# Reading a minibinder's interface, mutation by mutation

The target, a putative pterin-4-alpha-carbinolamine dehydratase from Chlorobiaceae: MSGCRGAIFFHLLMYCGMKKCTDEEIVSRLPHIAGWEVVRPEGVGRLFRVFAFDDFSGAVAFCVQVAMLAEKADHHPMMVVEWGSVQVSWWSHELKGVSEKDFEMAEATSALYDS

The starting design, an 84-residue minibinder: NEEEEKLKRILRIAKLLQRIFLPIASSRGGGESVTVNVTVTFNGKTYTMSETKKTKSKKPRSYPFQLIVRDKDGKWKIRINVSN

Structure prediction before any mutation:
């Protein structure tokens, strides 16, 4: 009985907590995550930021840290690592847009960079 | 010979990334096994490394994972894909 109740409660919580953000919500939230912007490849909103590094080693180390964060969260970004930079994109594939989770991941990504 | 040394460095980086990603990807699970595919493209040639590991978790991966490491000119690229 408890396992069945737990599964139903968890499912309902996921429904209520995971919503695609409206454009207004994004505009309101975006200033709170400095350096991030919204881009819309093929019409799908994504949070996007380019992180600067002095060399390739630092950029690669950063992308590995973000990957570990993503695996723990079961929410994964797209990353492009180049000499001196890492491009990070967060979005929610099933929602075809940006969710609260993406803002959380963007904040955590920034915190890794600032540390 | 400078290009050969550069290719060796890129392949070493790709191998290191594979060694880092495999335990990360397999810790959460991806069904019964997880495969990390690493593809290096250098001067039009493609080099592929694949590693598979059985997982201890039955929870499948909710989203595909992809990382691209490349130079700005597109001369070389490392692509890492994780699949269940």
């Amino acid at each position: 009985m408890s396992g069945c109740r737990g599964a139903i409660f968890f499912h309902l919580l996921m429904y209520c907590g995971m919503k695609k953000c409206t454009d207004e919500e994004i505009v309101s939230r975006l200033p709170h995550i400095a350096g991030w912007e919204v881009v819309r490849p093929e019409g799908v909103g994504r949070l996007f930021r380019v992180f600067a590094f002095d060399d390739f080693s630092g950029a690669v180390a950063f992308c590995v840290q973000v990957a570990m964060l993503a695996e723990k969260a079961d929410h994964h970004p797209m990353m492009v690592v180049e000499w001196g930079s890492v491009q990070v994109s967060w979005w929610s594939h099933e929602l075809k847009g940006v969710s609260e989770k993406d803002f959380e991941m963007a904040e955590a990504t920034s915190a890794l960079y600032d540390s | 010979n400078e290009e050969e040394e550069k290719l060796k460095r890129i392949l070493r980086i790709a191998k290191l990334l594979q060694r880092i990603f495999l335990p990360i990807a397999s810790s959460r699970g991806g069904g019964e096994s997880v495969t990390v595919n690493v593809t290096v493209t250098f001067n039009g040639k493609t080099y592929t490394m694949s590693e598979t590991k059985k997982t201890k978790s039955k929870k499948p991966r909710s989203y595909p994972f992809q990382l691209i490491v490349r130079d700005k000119d597109g001369k070389w690229k490392i692509r890492i894909n994780v699949s269940n």

The site combines a target helix bearing Phe56, Val64, Ala67 and Met68, an acidic patch at Glu71 and Asp74, nearby His76 and His93, and a strand that includes Met79 through Glu82. The binder lays its first helix on the target helix, reaches the polar residues with loops, and pairs its third strand with the target strand.

Nothing here is measured in a laboratory: structures and outcomes alike are computed. Each variant is made from, and compared with, the best design so far, which we call the working design.

## Y63R+F65V

Problem: In predicted binding, is Y63R+F65V an improvement or a regression from the starting design?

Solution: A regression. Binder Tyr63 rests against target His93 and Glu94, and binder Phe65 against target Ala67, His76 and Met79. The variant cannot be placed reliably on the target. Removing both rings may cost packing, but we cannot divide the blame.

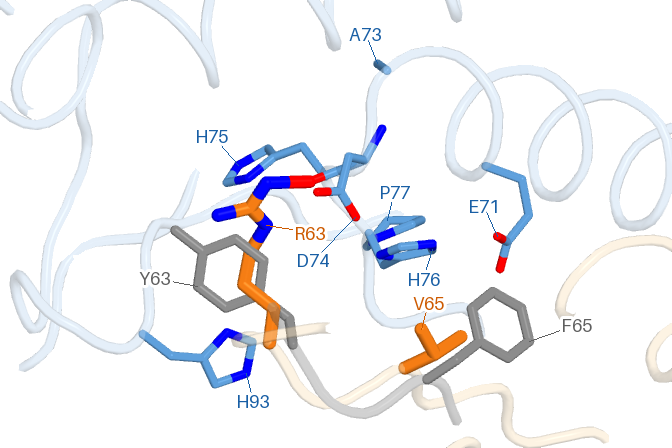
Y63R+F65V near target Asp74, His76 and His93, with old side chains gray, new ones orange and target residues blue. Only one of the repeated predictions is pictured each time, with dashes for its possible hydrogen bonds; a bond that most other predictions lack is treated as absent in the text.

## F21R

Problem: Judge the F21R variant: does predicted binding drop?

Solution: Yes, it drops. Phe21, on the binder's first helix, covers target Ala67, and with arginine no trustworthy arrangement emerges. Alanine's methyl group offers nothing to a charge, so this spot probably needs a nonpolar partner.

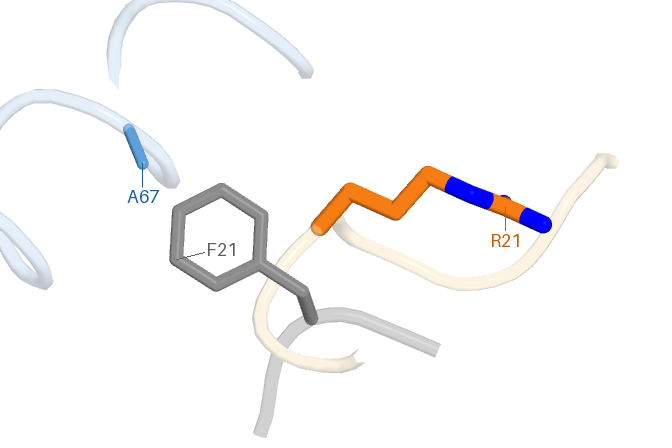
F21R beside target Ala67.

## P64S

Problem: Is modelled binding worse or better with P64S?

Solution: Worse. Binder Pro64, in the loop before the third strand, only grazes target His76, yet the variant's placement becomes uncertain. Proline restricts the backbone, so its value may lie in shaping the loop.

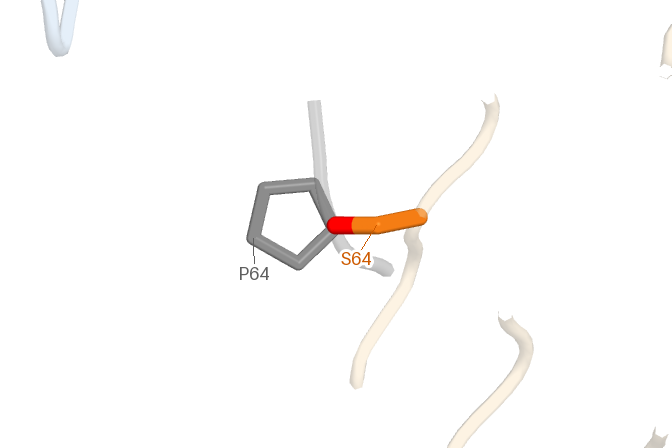
P64S overlaid on the working design's pose, with no target residue near enough to draw.

## V69L+K72L

Problem: Do the predictions make V69L+K72L worth synthesizing for tighter binding?

Solution: No, it probably binds worse, though the call carries some doubt. Binder Val69, on the third strand, fits against target Phe56 and Val81, while the binder's loop residue Lys72 brushes target Glu82 and Trp83. The variant has no dependable pose. Leucine may fit poorly at position 69, but the lost charge could also matter.

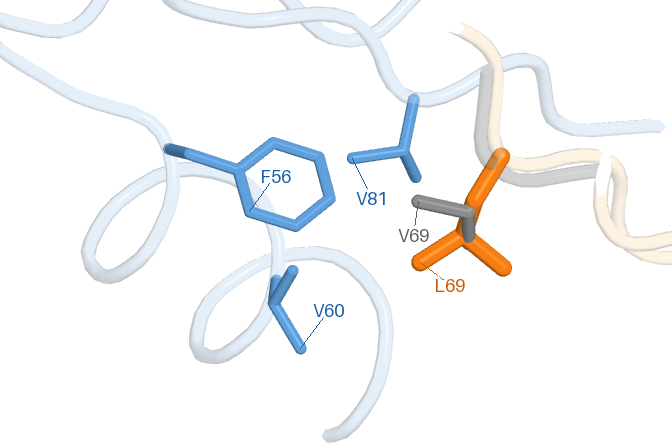
V69L among target Phe56, Val60 and Val81.

## L17Y+R70V

Problem: Is L17Y+R70V a predicted improvement or a regression?

Solution: A regression. Leu17, on the binder's first helix, hardly reaches target Val60. Arg70, on its third strand, lies against target Val80, pairs backbones with Val81 and forms a salt bridge with Glu82. Valine cannot make that bridge, and tyrosine may crowd the helix, but without a reliable pose both explanations remain guesses.

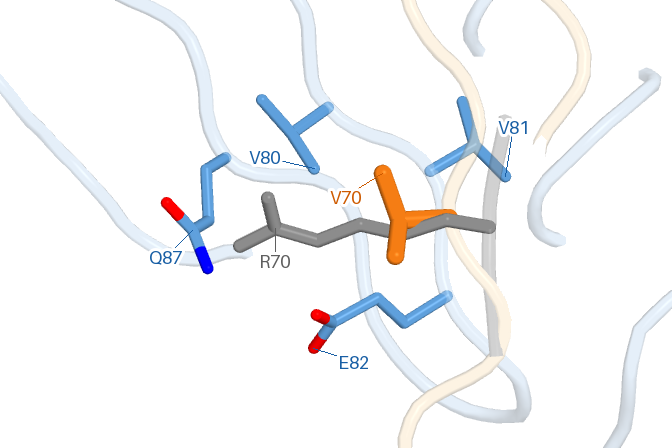
R70V overlaid on the working design's pose, near target Val80, Val81 and Glu82.

## P64T

Problem: Judge P64T: does computed binding drop?

Solution: Yes, it drops. As with serine, replacing binder Pro64 leaves the complex poorly defined, although the proline scarcely meets target His76. A branched side chain is no remedy, which supports the idea that the ring's backbone constraint matters.

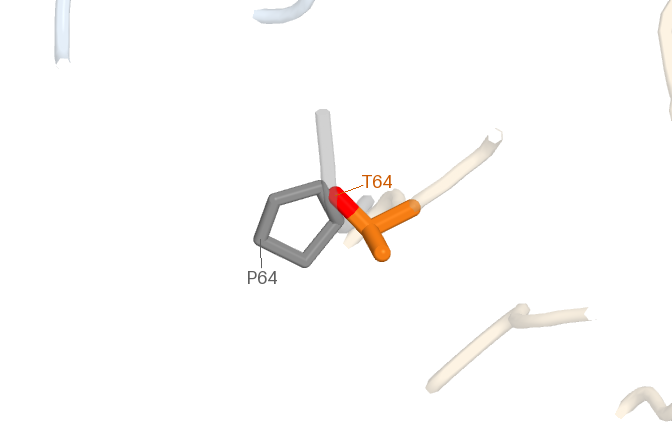
P64T overlaid on the working design's pose, with no target residue within drawing range.

## L67V

Problem: Is predicted binding worse or better with L67V?

Solution: Far better. On the binder's third strand, Val67 meets target Cys63 and Met79 just as leucine does, while binder Arg61 gains a hydrogen bond to target His76. The local contacts do not explain so large a gain. Valine is smaller and favors strand geometry, so it may let the strand seat more comfortably. L67V joins the working design.

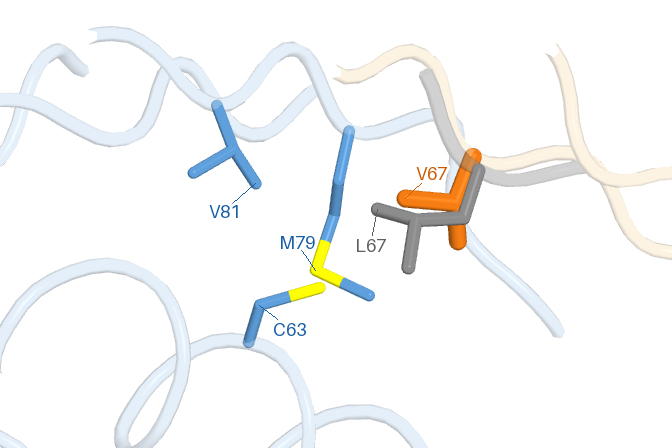
L67V beside target Cys63, Met79 and Val81.

## R70I

Problem: If we want tighter binding, is R70I worth making?

Solution: No, it is predicted to bind far worse. Binder Ile70 keeps the contact with target Val80 and the backbone bond to Val81, but loses the salt bridge to Glu82. Binder Arg61, Val67 and Lys72 also lose contacts with target His76, Met79 and Glu82, respectively. Nonpolar packing apparently cannot replace the charge pair.

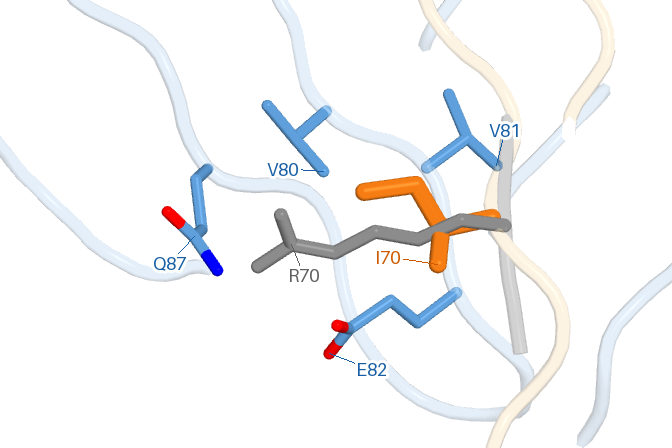
R70I near target Val80, Val81 and Glu82.

## I13L+Y63W

Problem: In modelled binding, does I13L+Y63W improve on the working design or fall behind it?

Solution: It improves. On the binder's first helix, Ile13 has no consistent contact in the working design, whereas Leu13 reaches target Phe56. In the binder's loop, Tyr63 leans on target His93 and Glu94; Trp63 keeps the His93 contact and hydrogen-bonds to the backbone of target His76. Either mutation could supply the gain, and both carry forward.

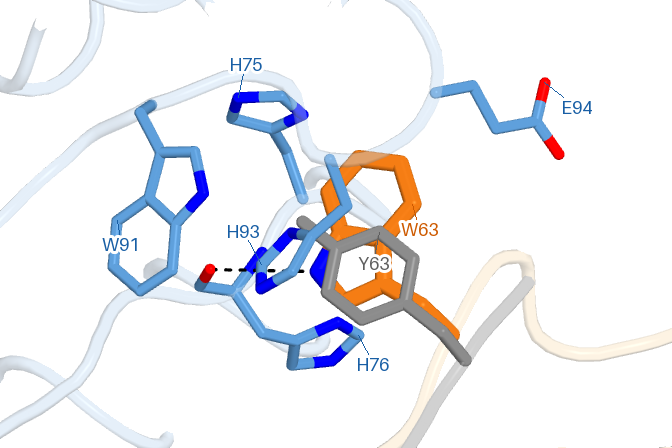
Y63W near target His76, Trp91, His93 and Glu94.

## R70A

Problem: Consider R70A: does predicted binding fall?

Solution: Yes, steeply. Binder Ala70 retains the backbone bond to target Val81 but gives up the packing on target Val80 and Glu82, along with the salt bridge. Since the backbone pairing survives, the loss points to arginine's reach and charge.

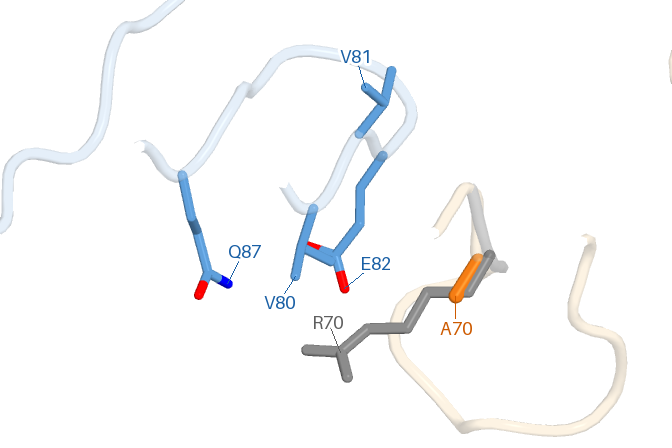
R70A opposite target Val80, Val81 and Glu82.

## W63Y+V67L

Problem: Should we expect worse or better binding with W63Y+V67L?

Solution: Far worse. Both binder positions revert to their starting residues. Tyr63 touches target His75 and His93 and bonds through its backbone to His76, while Leu67 touches target Met79 as well as Cys63. Binder Phe21 gains contact with target Val64, and binder Arg28 stops packing against target Glu71. These exchanges do not explain the drop, though the L67V result suggests that leucine contributes.

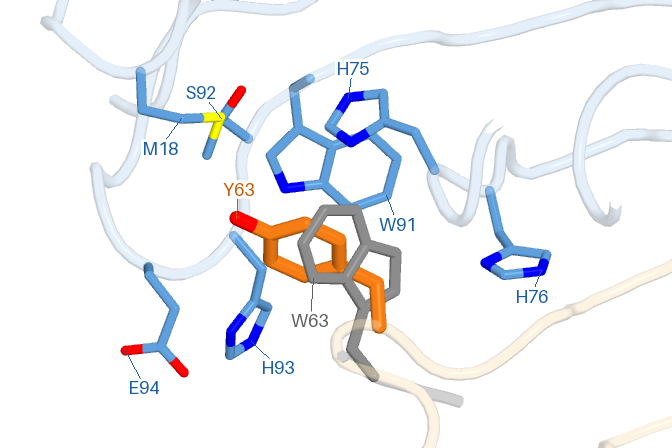
W63Y among target His75, His76 and His93.

## T48K+V69I

Problem: Is T48K+V69I worth synthesizing for tighter binding?

Solution: No, it is expected to bind worse. Position 48, on the binder's second strand, has no lasting target contact with either residue. Binder Ile69 meets target Phe56 and Val81 as valine does, and binder Arg61 even gains a salt bridge to target Asp74. The contacts leave the loss unexplained. Position 69 may have little spare room, but neither leucine nor isoleucine is tested alone.

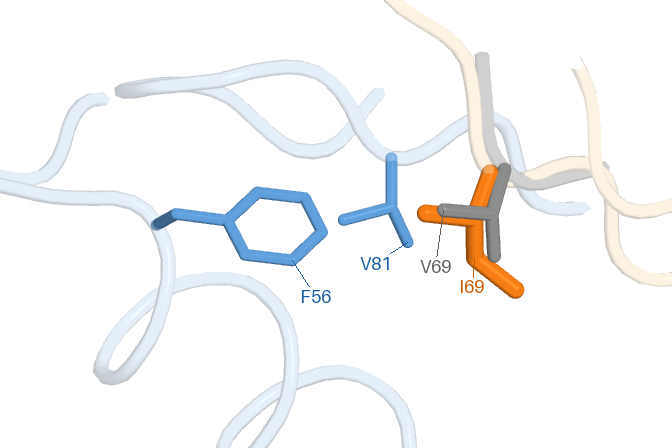
V69I beside target Phe56 and Val81.

## A25G+F65Q

Problem: For computed binding, is A25G+F65Q an improvement or a regression?

Solution: An improvement. Position 25, on the binder's first helix, skims target Glu71 before and after. On the binder's third strand, Gln65 keeps phenylalanine's contacts with target Ala67 and His76 but releases Pro77 and Met79. Binder Ser62 and Trp63 gain backbone hydrogen bonds to target Asp74 and His76, respectively, and binder Ile68 reaches target Met78. A slimmer, polar side chain may let the neighboring loop settle, though the credit belongs to the pair. Both mutations are kept.

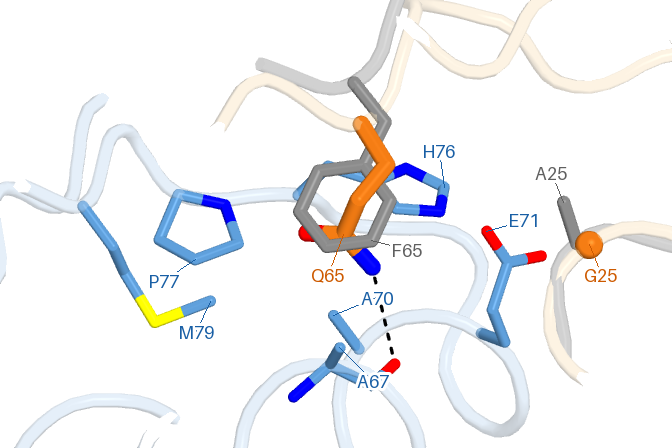
A25G+F65Q with target Ala67, Glu71, His76, Pro77 and Met79.

## I68E

Problem: Judge the I68E variant: does modelled binding drop?

Solution: No, it holds steady. Binder Glu68 loses isoleucine's packing against target Met78 and Val80 but preserves the backbone bonds to target Met79 and Val81. This strand position seems to work mainly through its backbone. The working design keeps Ile68.

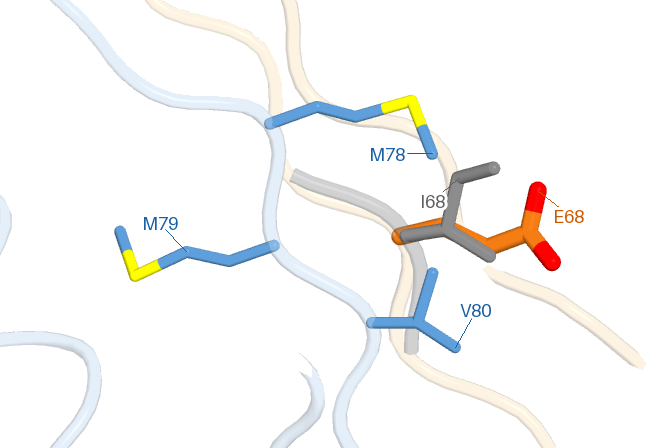
I68E across from target Met78, Met79 and Val80.

## I24M+S62H

Problem: Is predicted binding worse or better with I24M+S62H?

Solution: Far worse. On the binder's first helix, Met24 covers target Ala67 and Met68 as isoleucine does. Binder Ser62 hydrogen-bonds to target Asp74 through both backbone and side chain, whereas His62 makes only glancing contact. A small hydroxyl suits a nearby carboxylate, making S62H the likelier cause, although it is not isolated.

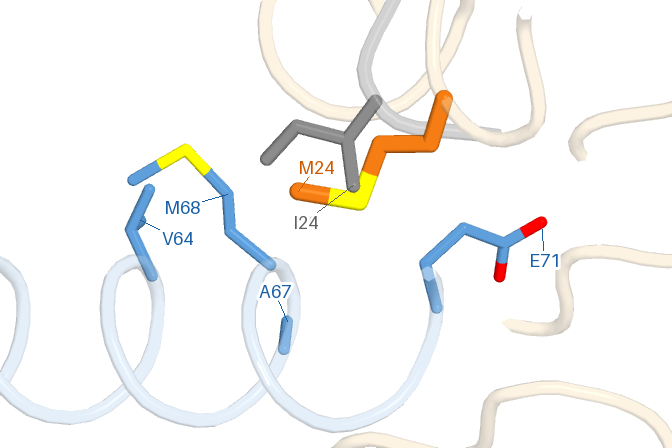
I24M near target Val64, Ala67, Met68 and Glu71.

## R61L+Q66F

Problem: Would you synthesize R61L+Q66F to get tighter binding?

Solution: No, its predicted binding is far worse. In the binder's loop, Arg61 forms a salt bridge with target Glu71 and leans on His76; binder Gln66 pairs backbones with target Met79. The variant finds no convincing placement. Losing a positive charge beside the acidic patch is a plausible cause, but the new phenylalanine may contribute.

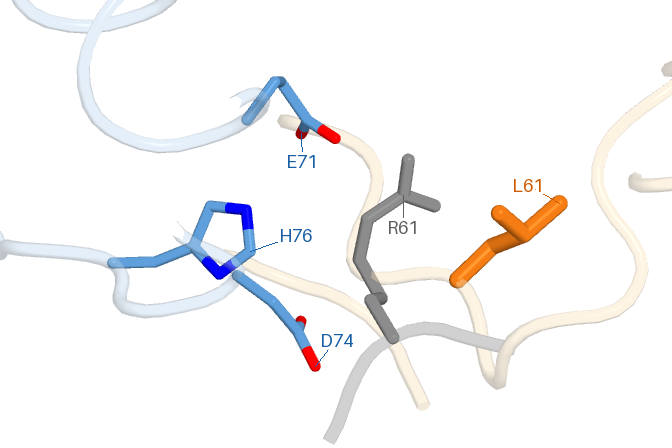
R61L overlaid on the working design's pose, near target Glu71, Asp74 and His76.

## G25A+S62T

Problem: Is G25A+S62T a predicted improvement or a regression?

Solution: Neither; it performs on par. Binder Thr62 keeps serine's hydrogen bonds to target Asp74, consistent with a small hydroxyl being what counts. Binder Ala25, like glycine, only skims target Glu71. Binder Ile24 and Gln65 lose touch with target Ala67 at no evident net cost. The working design keeps Gly25 and Ser62.

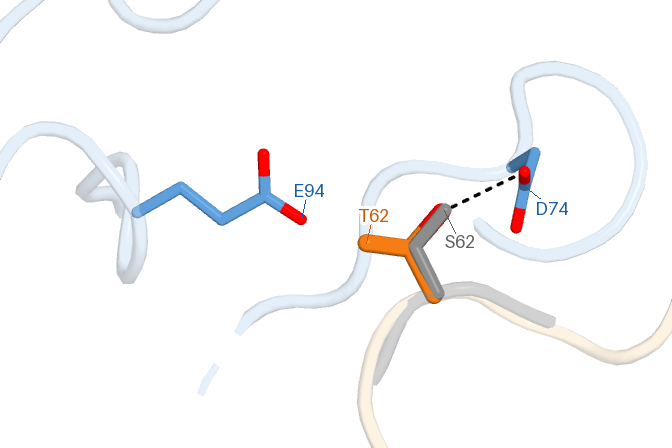
S62T beside target Asp74 and Glu94.

## R61Q+R70N

Problem: Judge R61Q+R70N: does computed binding drop?

Solution: Yes, sharply. The binder's salt bridges to target Glu71 and Glu82 disappear. Gln61 merely grazes target Asp74 and His76, although Asn70 hydrogen-bonds to target Glu82 and keeps its backbone pairing. The binder shifts: its Ile24 leaves target Ala67 and Met68, its Ser62 loses the backbone bond to target Asp74, and its Lys72 comes against target Trp83. Neutral amides appear unable to replace both arginines at once.

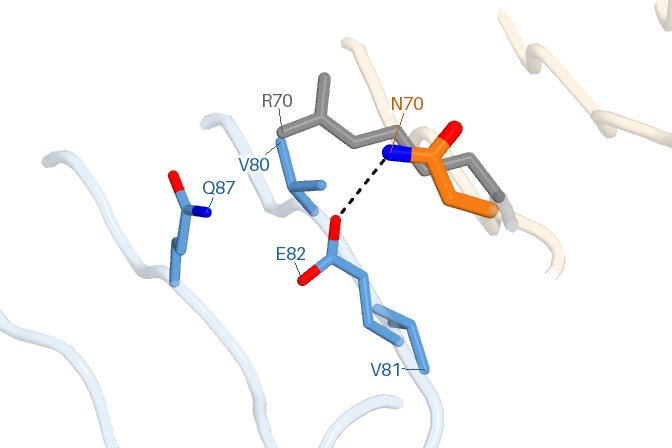
R70N near target Val80, Val81 and Glu82.

## W63Y

Problem: Is modelled binding worse or better with W63Y alone?

Solution: Worse. Binder Tyr63 still rests on target His93, but the hydrogen bond to that residue and the backbone bond to target His76 are lost. Binder Ile24 also slips off target Ala67. This variant isolates position 63, where tryptophan's broader ring and its NH donor probably suit the target histidines better. Trp63 stays.

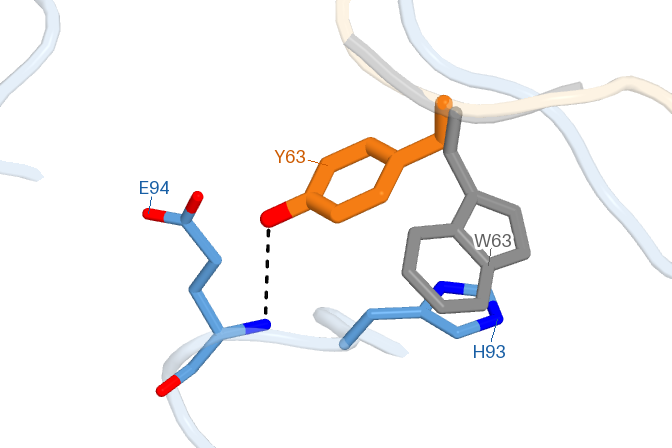
W63Y beside target His93 and Glu94.

## I13L+A25G+Y63W+F65Q+L67V

The best design overall carries these mutations. Its predicted binding is far better than the starting design's, and its interface is modelled with confidence.

Its sequence: NEEEEKLKRILRLAKLLQRIFLPIGSSRGGGESVTVNVTVTFNGKTYTMSETKKTKSKKPRSWPQQVIVRDKDGKWKIRINVSN

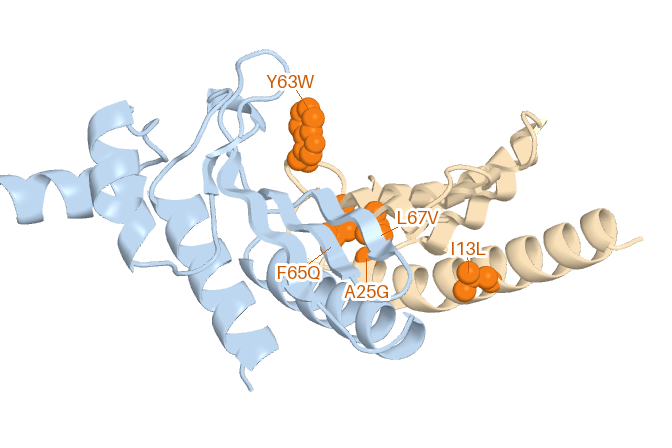
The whole final complex, with the target pale blue, the binder pale orange and side chains that differ from the start as orange spheres.

## What this target wants from a binder

The predictions favor a binder strand paired with the backbone of target Met79 and Val81, with compact side chains facing the target's nonpolar surface. Valine is strongly preferred to leucine at binder position 67, and more tentatively to larger residues at 69. Position 68 tolerates glutamate with its backbone bonds intact.

They also favor positive charges opposite the target's acids. Binder Arg70, facing target Glu82, has the clearest support; the case for binder Arg61, facing target Glu71, rests on paired mutations. The binder's loop does best with serine or threonine at 62 for target Asp74, tryptophan at 63 for target His76 and His93, and proline at 64. Binder position 65 needs no aromatic ring, since glutamine serves well there.

On the binder's first helix, the favored design covers target Phe56, Val64, Ala67 and Met68 with nonpolar Leu13, Ile20, Phe21 and Ile24, though only position 21 is tested alone.

The predictions argue against arginine at binder position 21, leucine at 67, and giving up Trp63, Pro64 or Arg70. With less certainty, they also argue against extra bulk at 69, histidine at 62 and removing the charge at 61.